The target is a PadR family DNA-binding transcriptional regulator from Eubacteriales.

Target sequence: MLDFNKCPCSGSNLDKFIQPLILAILAQEDLYGYKIIQRIAESPMFKGHKPDRTGVYRFLKTMEQRGLVESSWFMIETPPAKKFYHLTNTGLKCLSLWIATLEEYHQSIGMMVEEIREVYAKTKCGKDNLKQIED

Starting minibinder sequence: SLKELFERMRKVSEDIQKGYKKYGDPELQYIYQEMAEASDNEDYELAKEKLEEFEEKWKKVRQ

Folding the sequences together gives this model.
Amino acid sequence: MLDFNKCPCSGSNLDKFIQPLILAILAQEDLYGYKIIQRIAESPMFKGHKPDRTGVYRFLKTMEQRGLVESSWFMIETPPAKKFYHLTNTGLKCLSLWIATLEEYHQSIGMMVEEIREVYAKTKCGKDNLKQIED
Amino acid sequence: SLKELFERMRKVSEDIQKGYKKYGDPELQYIYQEMAEASDNEDYELAKEKLEEFEEKWKKVRQ
Repeated sequence: MLDFNKCPCSGSNLDKFIQPLILAILAQEDLYGYKIIQRIAESPMFKGHKPDRTGVYRFLKTMEQRGLVESSWFMIETPPAKKFYHLTNTGLKCLSLWIATLEEYHQSIGMMVEEIREVYAKTKCGKDNLKQIED
Repeated sequence: SLKELFERMRKVSEDIQKGYKKYGDPELQYIYQEMAEASDNEDYELAKEKLEEFEEKWKKVRQ
């Protein structure tokens, strides 16, 4: 039996947006991983749902390996020390490229919505809904 | 005890800082960061749980 909550049609797969969100978050302030995850969940895109935490740390590791972010340890008297992440100049450039890419996605998604809406309007269910609006 | 927990957390902080480049597994980082947040929230039961999970995995990674 199909569980629509696990289906991408419910909006559950947002992995492709994790990297640009991390970049945008770190452009505003330096944070450690737990706070980055909270900030992703606060994004309107995620609607308060937390992302896959292991996945976020995997993104952070690969982003650091590629020089998009860097980290430093913050030492305090109360343990444990925290690893903070910082956006690099290369990461800021990557964020700027994401803006153009996301703008293209936005326009393309809008066209896809209209196409699907037209197709759906021609089905039995869609015709019933259109009939209701005309009445 | 809380003093013993703090001493163990200090040790793993030193261990991961020293060994991060060689042993910087994303799952180790995730466990460590959850321990740190639990400690900040004074949730020492959770902090100890994450500490023990980290210690077990850290031991295996160094072998």

All structures and effects described here come from a structural model, so they are plausible predictions that no measurement has verified.

The first mutation to the binder, Y20D in helix 1, was predicted to be advantageous. The starting design could not be placed reliably on the target, and the new aspartate made no consistent contact, so the contacts did not explain the gain. This mutant became the reference, the best design so far and the parent of the next mutant.

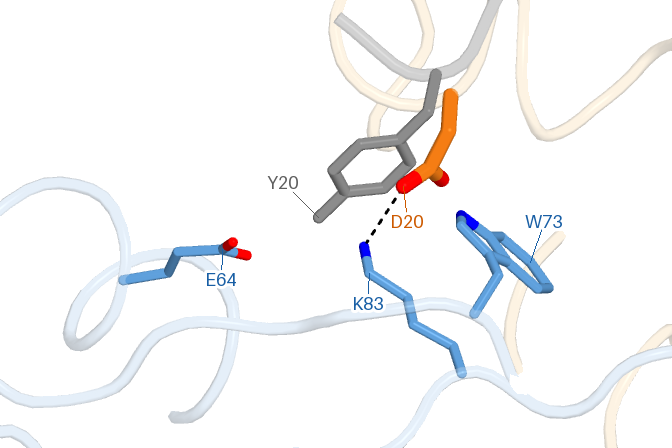
Y20D near target E64, W73 and K83, with the old side chain in gray, the new one in orange and target residues in blue. Only one of the repeated predictions is pictured each time, with dashes for its possible hydrogen bonds; a bond that most other predictions lack is treated as absent in the text.

E37D, in helix 2, was predicted to be tolerated, with no net change. Like the glutamate, the shorter aspartate hydrogen-bonded to target Y32 and lay against target Y34. It added a salt bridge to target K35, and binder D40 met target K82, but these brought no overall benefit and E37 stayed.

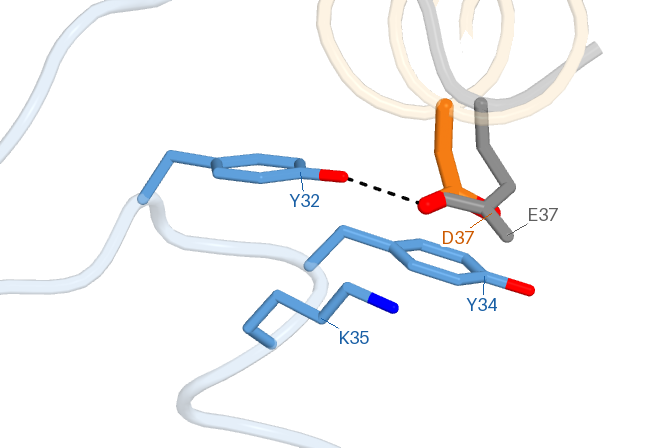
E37D with target Y32, Y34 and K35.

The prediction for Y30E, also in helix 2, was advantageous. The tyrosine had rested against target R53 and Y57 and hydrogen-bonded to R53. Glutamate kept both neighbours but bonded to target T54 instead. A flexible acid may suit this spot beside an arginine better than a bulky ring does. The reference became Y20D/Y30E.

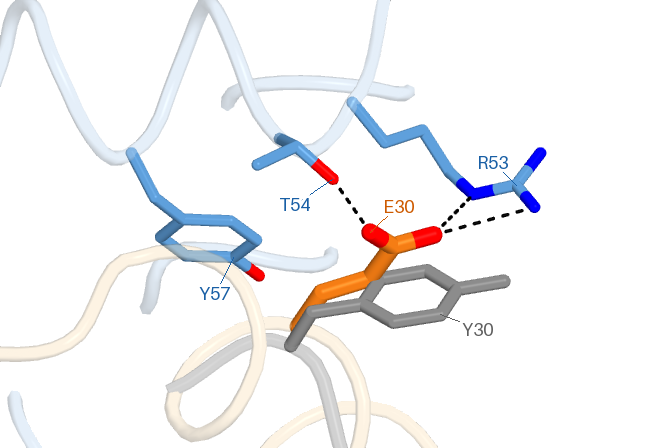
Y30E with target R53, T54 and Y57.

S39L was predicted to be severely damaging. The serine, in helix 2, had hydrogen-bonded to the backbone of target P79, and with leucine the binder no longer had a reliable placement. Leucine lacks the hydroxyl and was probably too large to sit so close to the target loop. Serine was retained.

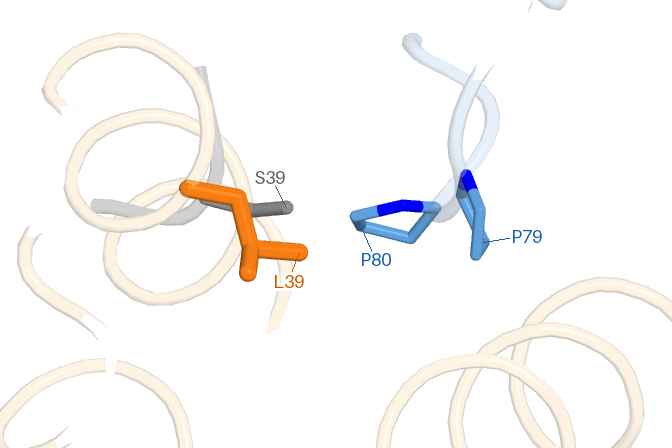
S39L, laid onto the reference pose, with target P79 and P80.

In helix 1, F6Y was predicted to be damaging and was dropped. Both rings leaned on target T78 and P79, so the contacts offered no explanation. One possibility is that the added hydroxyl was partly buried without a partner.

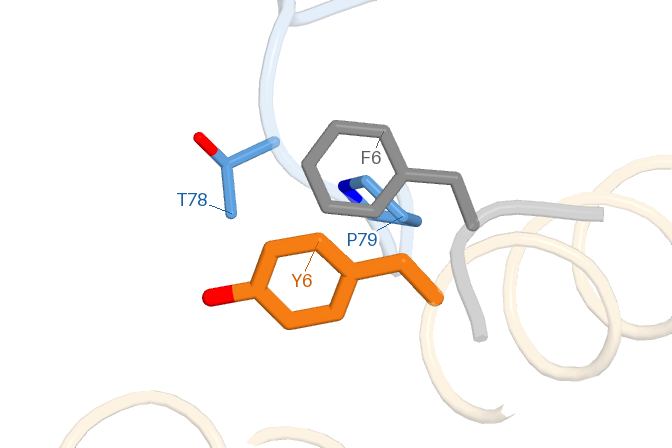
F6Y with target T78 and P79.

G24E, in the loop between the binder's first two helices, was predicted to be tolerated, without gain. The glycine's backbone hydrogen bond to target K61 gave way to simple packing against that lysine. Binder Y23 picked up target W73 and K83, while binder D20 lost a contact it had by then made with W73. These changes may have cancelled out, and G24 remained.

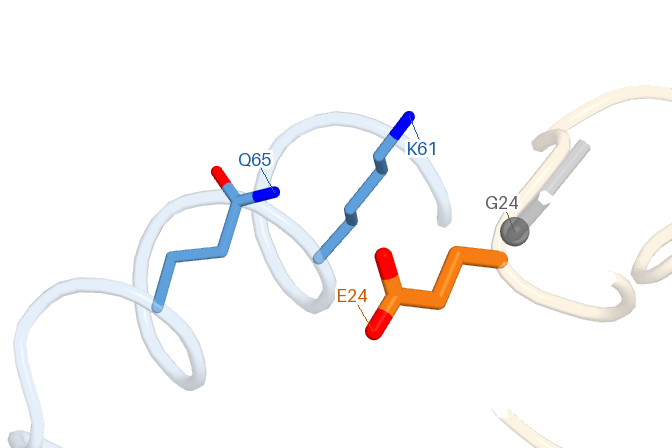
G24E with target K61 and Q65.

Q33D, in the middle of helix 2, was predicted to be strongly advantageous. Glutamine had merely rested on target Y57. Aspartate kept that contact, touched target Y32, and hydrogen-bonded to both Y57 and the backbone of target G33. Binder Q29 and A36 also reached target K83 and K82, respectively, although binder D20 lost target W73. A short carboxylate is well suited to accepting backbone hydrogen bonds at the start of a target helix, and it probably let the binder seat more closely. The reference became Y20D/Y30E/Q33D.

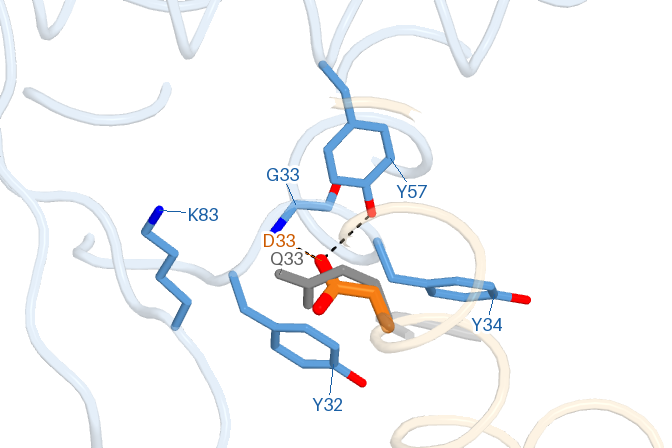
Q33D with target Y32, G33, Y34, Y57 and K83.

Back in helix 1, I16Y was predicted to be advantageous. Both side chains contacted target W73, but an aromatic ring may offer the indole a broader surface. Elsewhere, binder S13 met target P80, binder D20 regained W73, and binder D33 added a hydrogen bond to the backbone of target Y34, suggesting a better fit across both helices. The mutation was carried forward, giving I16Y/Y20D/Y30E/Q33D.

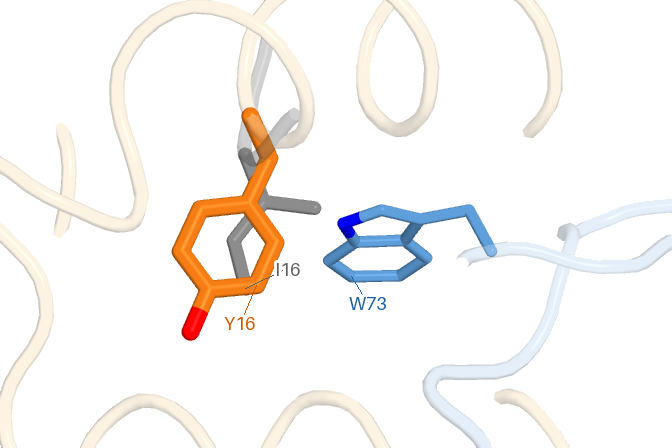
I16Y with target W73.

E37W was predicted to be tolerated, leaving the design level with the reference. Tryptophan stayed against target Y34 but gave up the hydrogen bond to target Y32 and the salt bridge that E37 made with target K35 in this reference. Either those polar contacts were worth little or the larger ring compensated. It was not adopted.

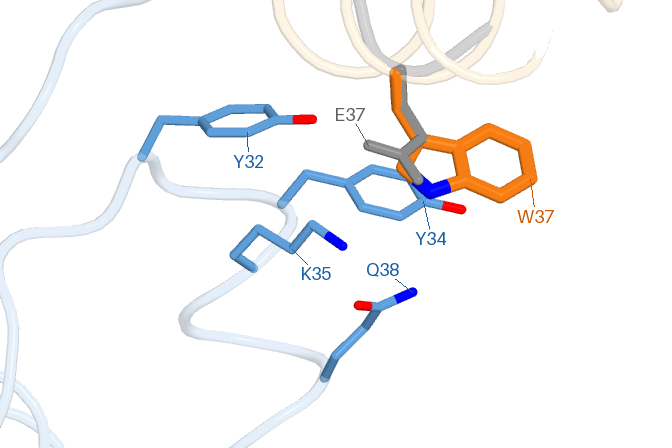
E37W with target Y32, Y34, K35 and Q38.

For D33L, the predicted effect was severely damaging. Leucine still touched target Y57 but lost the hydrogen bonds to it and to the backbone of target G33 and Y34. Binder G24 also let go of target K61, and binder P26 of target Y57 and R58. New salt bridges from binder E30 and E37 to target R53, and a hydrogen bond from binder D40 to target Y34, did not make up for this. Since leucine branches much as aspartate does, the carboxylate's chemistry was probably what mattered. D33 was kept.

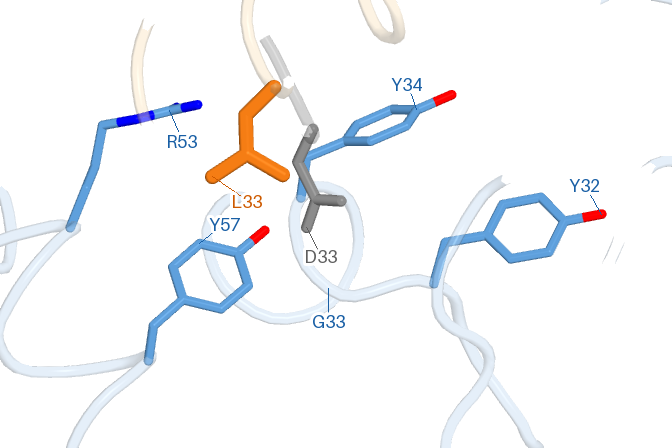
D33L with target Y32, G33, Y34, R53 and Y57.

D40S, near the end of helix 2, was predicted to be tolerated but neutral. A hydrogen bond replaced the salt bridge to target K82, and binder E34 lost touch with target Y34. A small polar group seemed sufficient beside this lysine, even without a charge. The reference was unchanged.

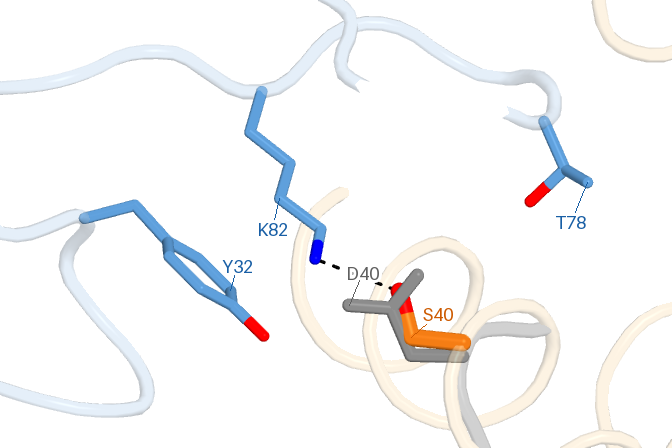
D40S with target Y32, T78 and K82.

On the same helix, E34F was predicted to be tolerated, making no real difference. Phenylalanine preserved the glutamate's contact with target Y34 and extended to target R53. The extra packing may have been offset by the loss of an acid near the arginine, and E34 stayed.

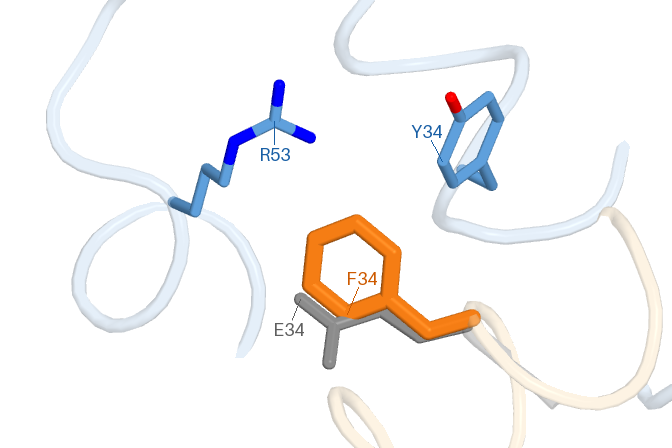
E34F with target Y34 and R53.

Q17Y, in helix 1, was predicted to be damaging. Tyrosine contacted target W73 just as glutamine had, but binder S13 lost its packing against target P80, while binder E30 gained a salt bridge to target R53. A second large ring next to binder Y16 may have nudged the helix away from the target loop. The mutant was set aside.

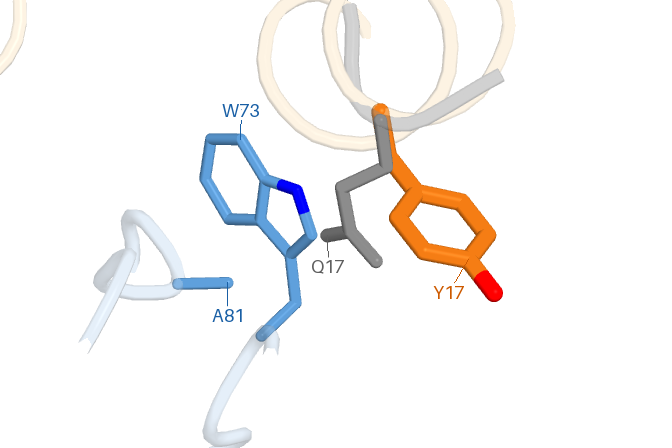
Q17Y with target W73 and A81.

Q29E, early in helix 2, was predicted to be tolerated, on a par with the reference. Glutamine had lain against target Y57 and K83. Glutamate kept Y57, formed a salt bridge with K83, and both touched and hydrogen-bonded to target Y85. The cost of removing water from a charged group may have absorbed the gain, and Q29 remained.

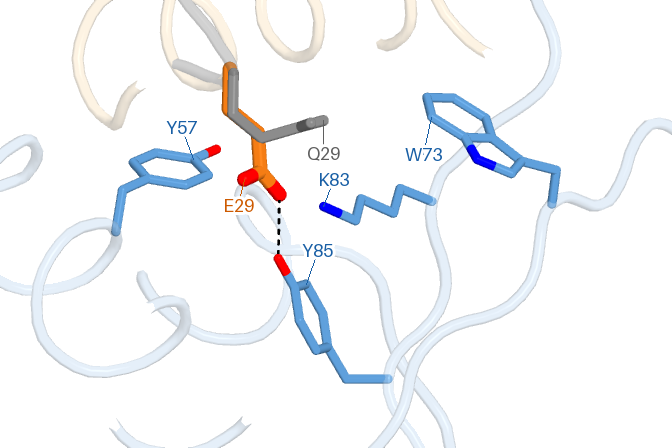
Q29E with target Y57, W73, K83 and Y85.

At the start of helix 2, P26E was predicted to be tolerated, with no advantage. Proline had nestled against target Y57, R58 and K61. Glutamate held the first two and made a salt bridge with R58, but K61 lost both this contact and its hydrogen bond to the backbone of binder G24. The trade appeared even, and proline was kept.

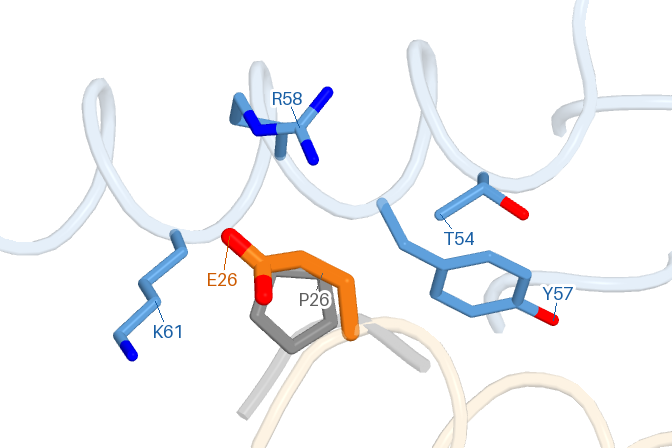
P26E with target T54, Y57, R58 and K61.

R10Y, in helix 1, was predicted to be tolerated, again without improvement. Arginine had only grazed target M75 and P79, whereas tyrosine settled against both. Fuller contact with this part of the loop apparently added little, and the mutation was not carried forward.

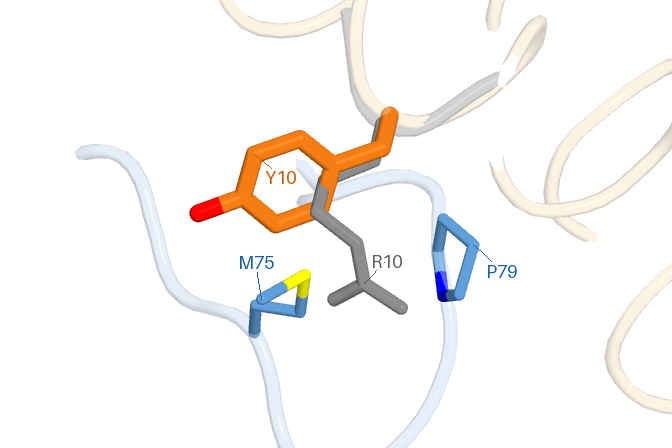
R10Y with target M75 and P79.

The best design overall was I16Y/Y20D/Y30E/Q33D, which was predicted to be far better than the start and had a confidently modelled interface.

Final sequence: SLKELFERMRKVSEDYQKGDKKYGDPELQEIYDEMAEASDNEDYELAKEKLEEFEEKWKKVRQ

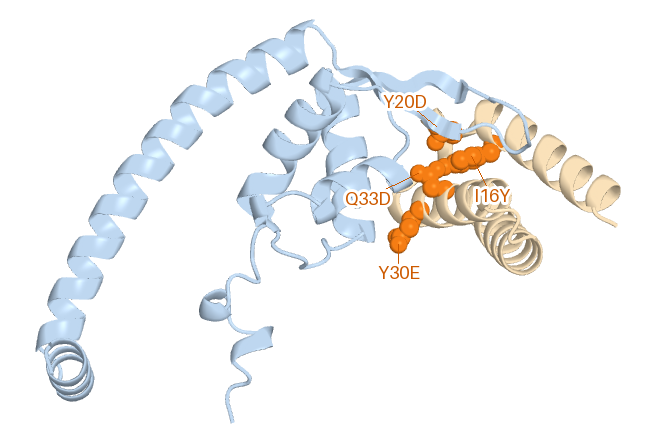
The final complex, with the target in pale blue, the binder in pale orange and the side chains of I16Y/Y20D/Y30E/Q33D as orange spheres.

Taken together, the predictions favored a binder anchored through helix 2. The clearest preference was for aspartate at binder position 33, hydrogen-bonding to target Y57 and the backbone of target G33 and Y34. They also favored glutamate at 30, beside target R53 and T54, and a small serine at 39, against the backbone of target P79. On helix 1, they preferred phenylalanine at 6 for target T78 and P79, and tyrosine at 16, glutamine at 17 and aspartate at 20 around target W73. In the final model, binder D20 also formed a salt bridge with target K83, while binder M9, S13, Y32, M35 and A36 surrounded target P80, although that cluster was never varied.

The changes to avoid, according to the predictions, were leucine in place of the hydrogen-bonding residues at binder positions 33 and 39, and tyrosine at 6 or 17. Binder positions 10, 24, 26, 29, 34, 37 and 40 accepted the substitutions tried, but an extra salt bridge or aromatic contact there was not enough to make a better design.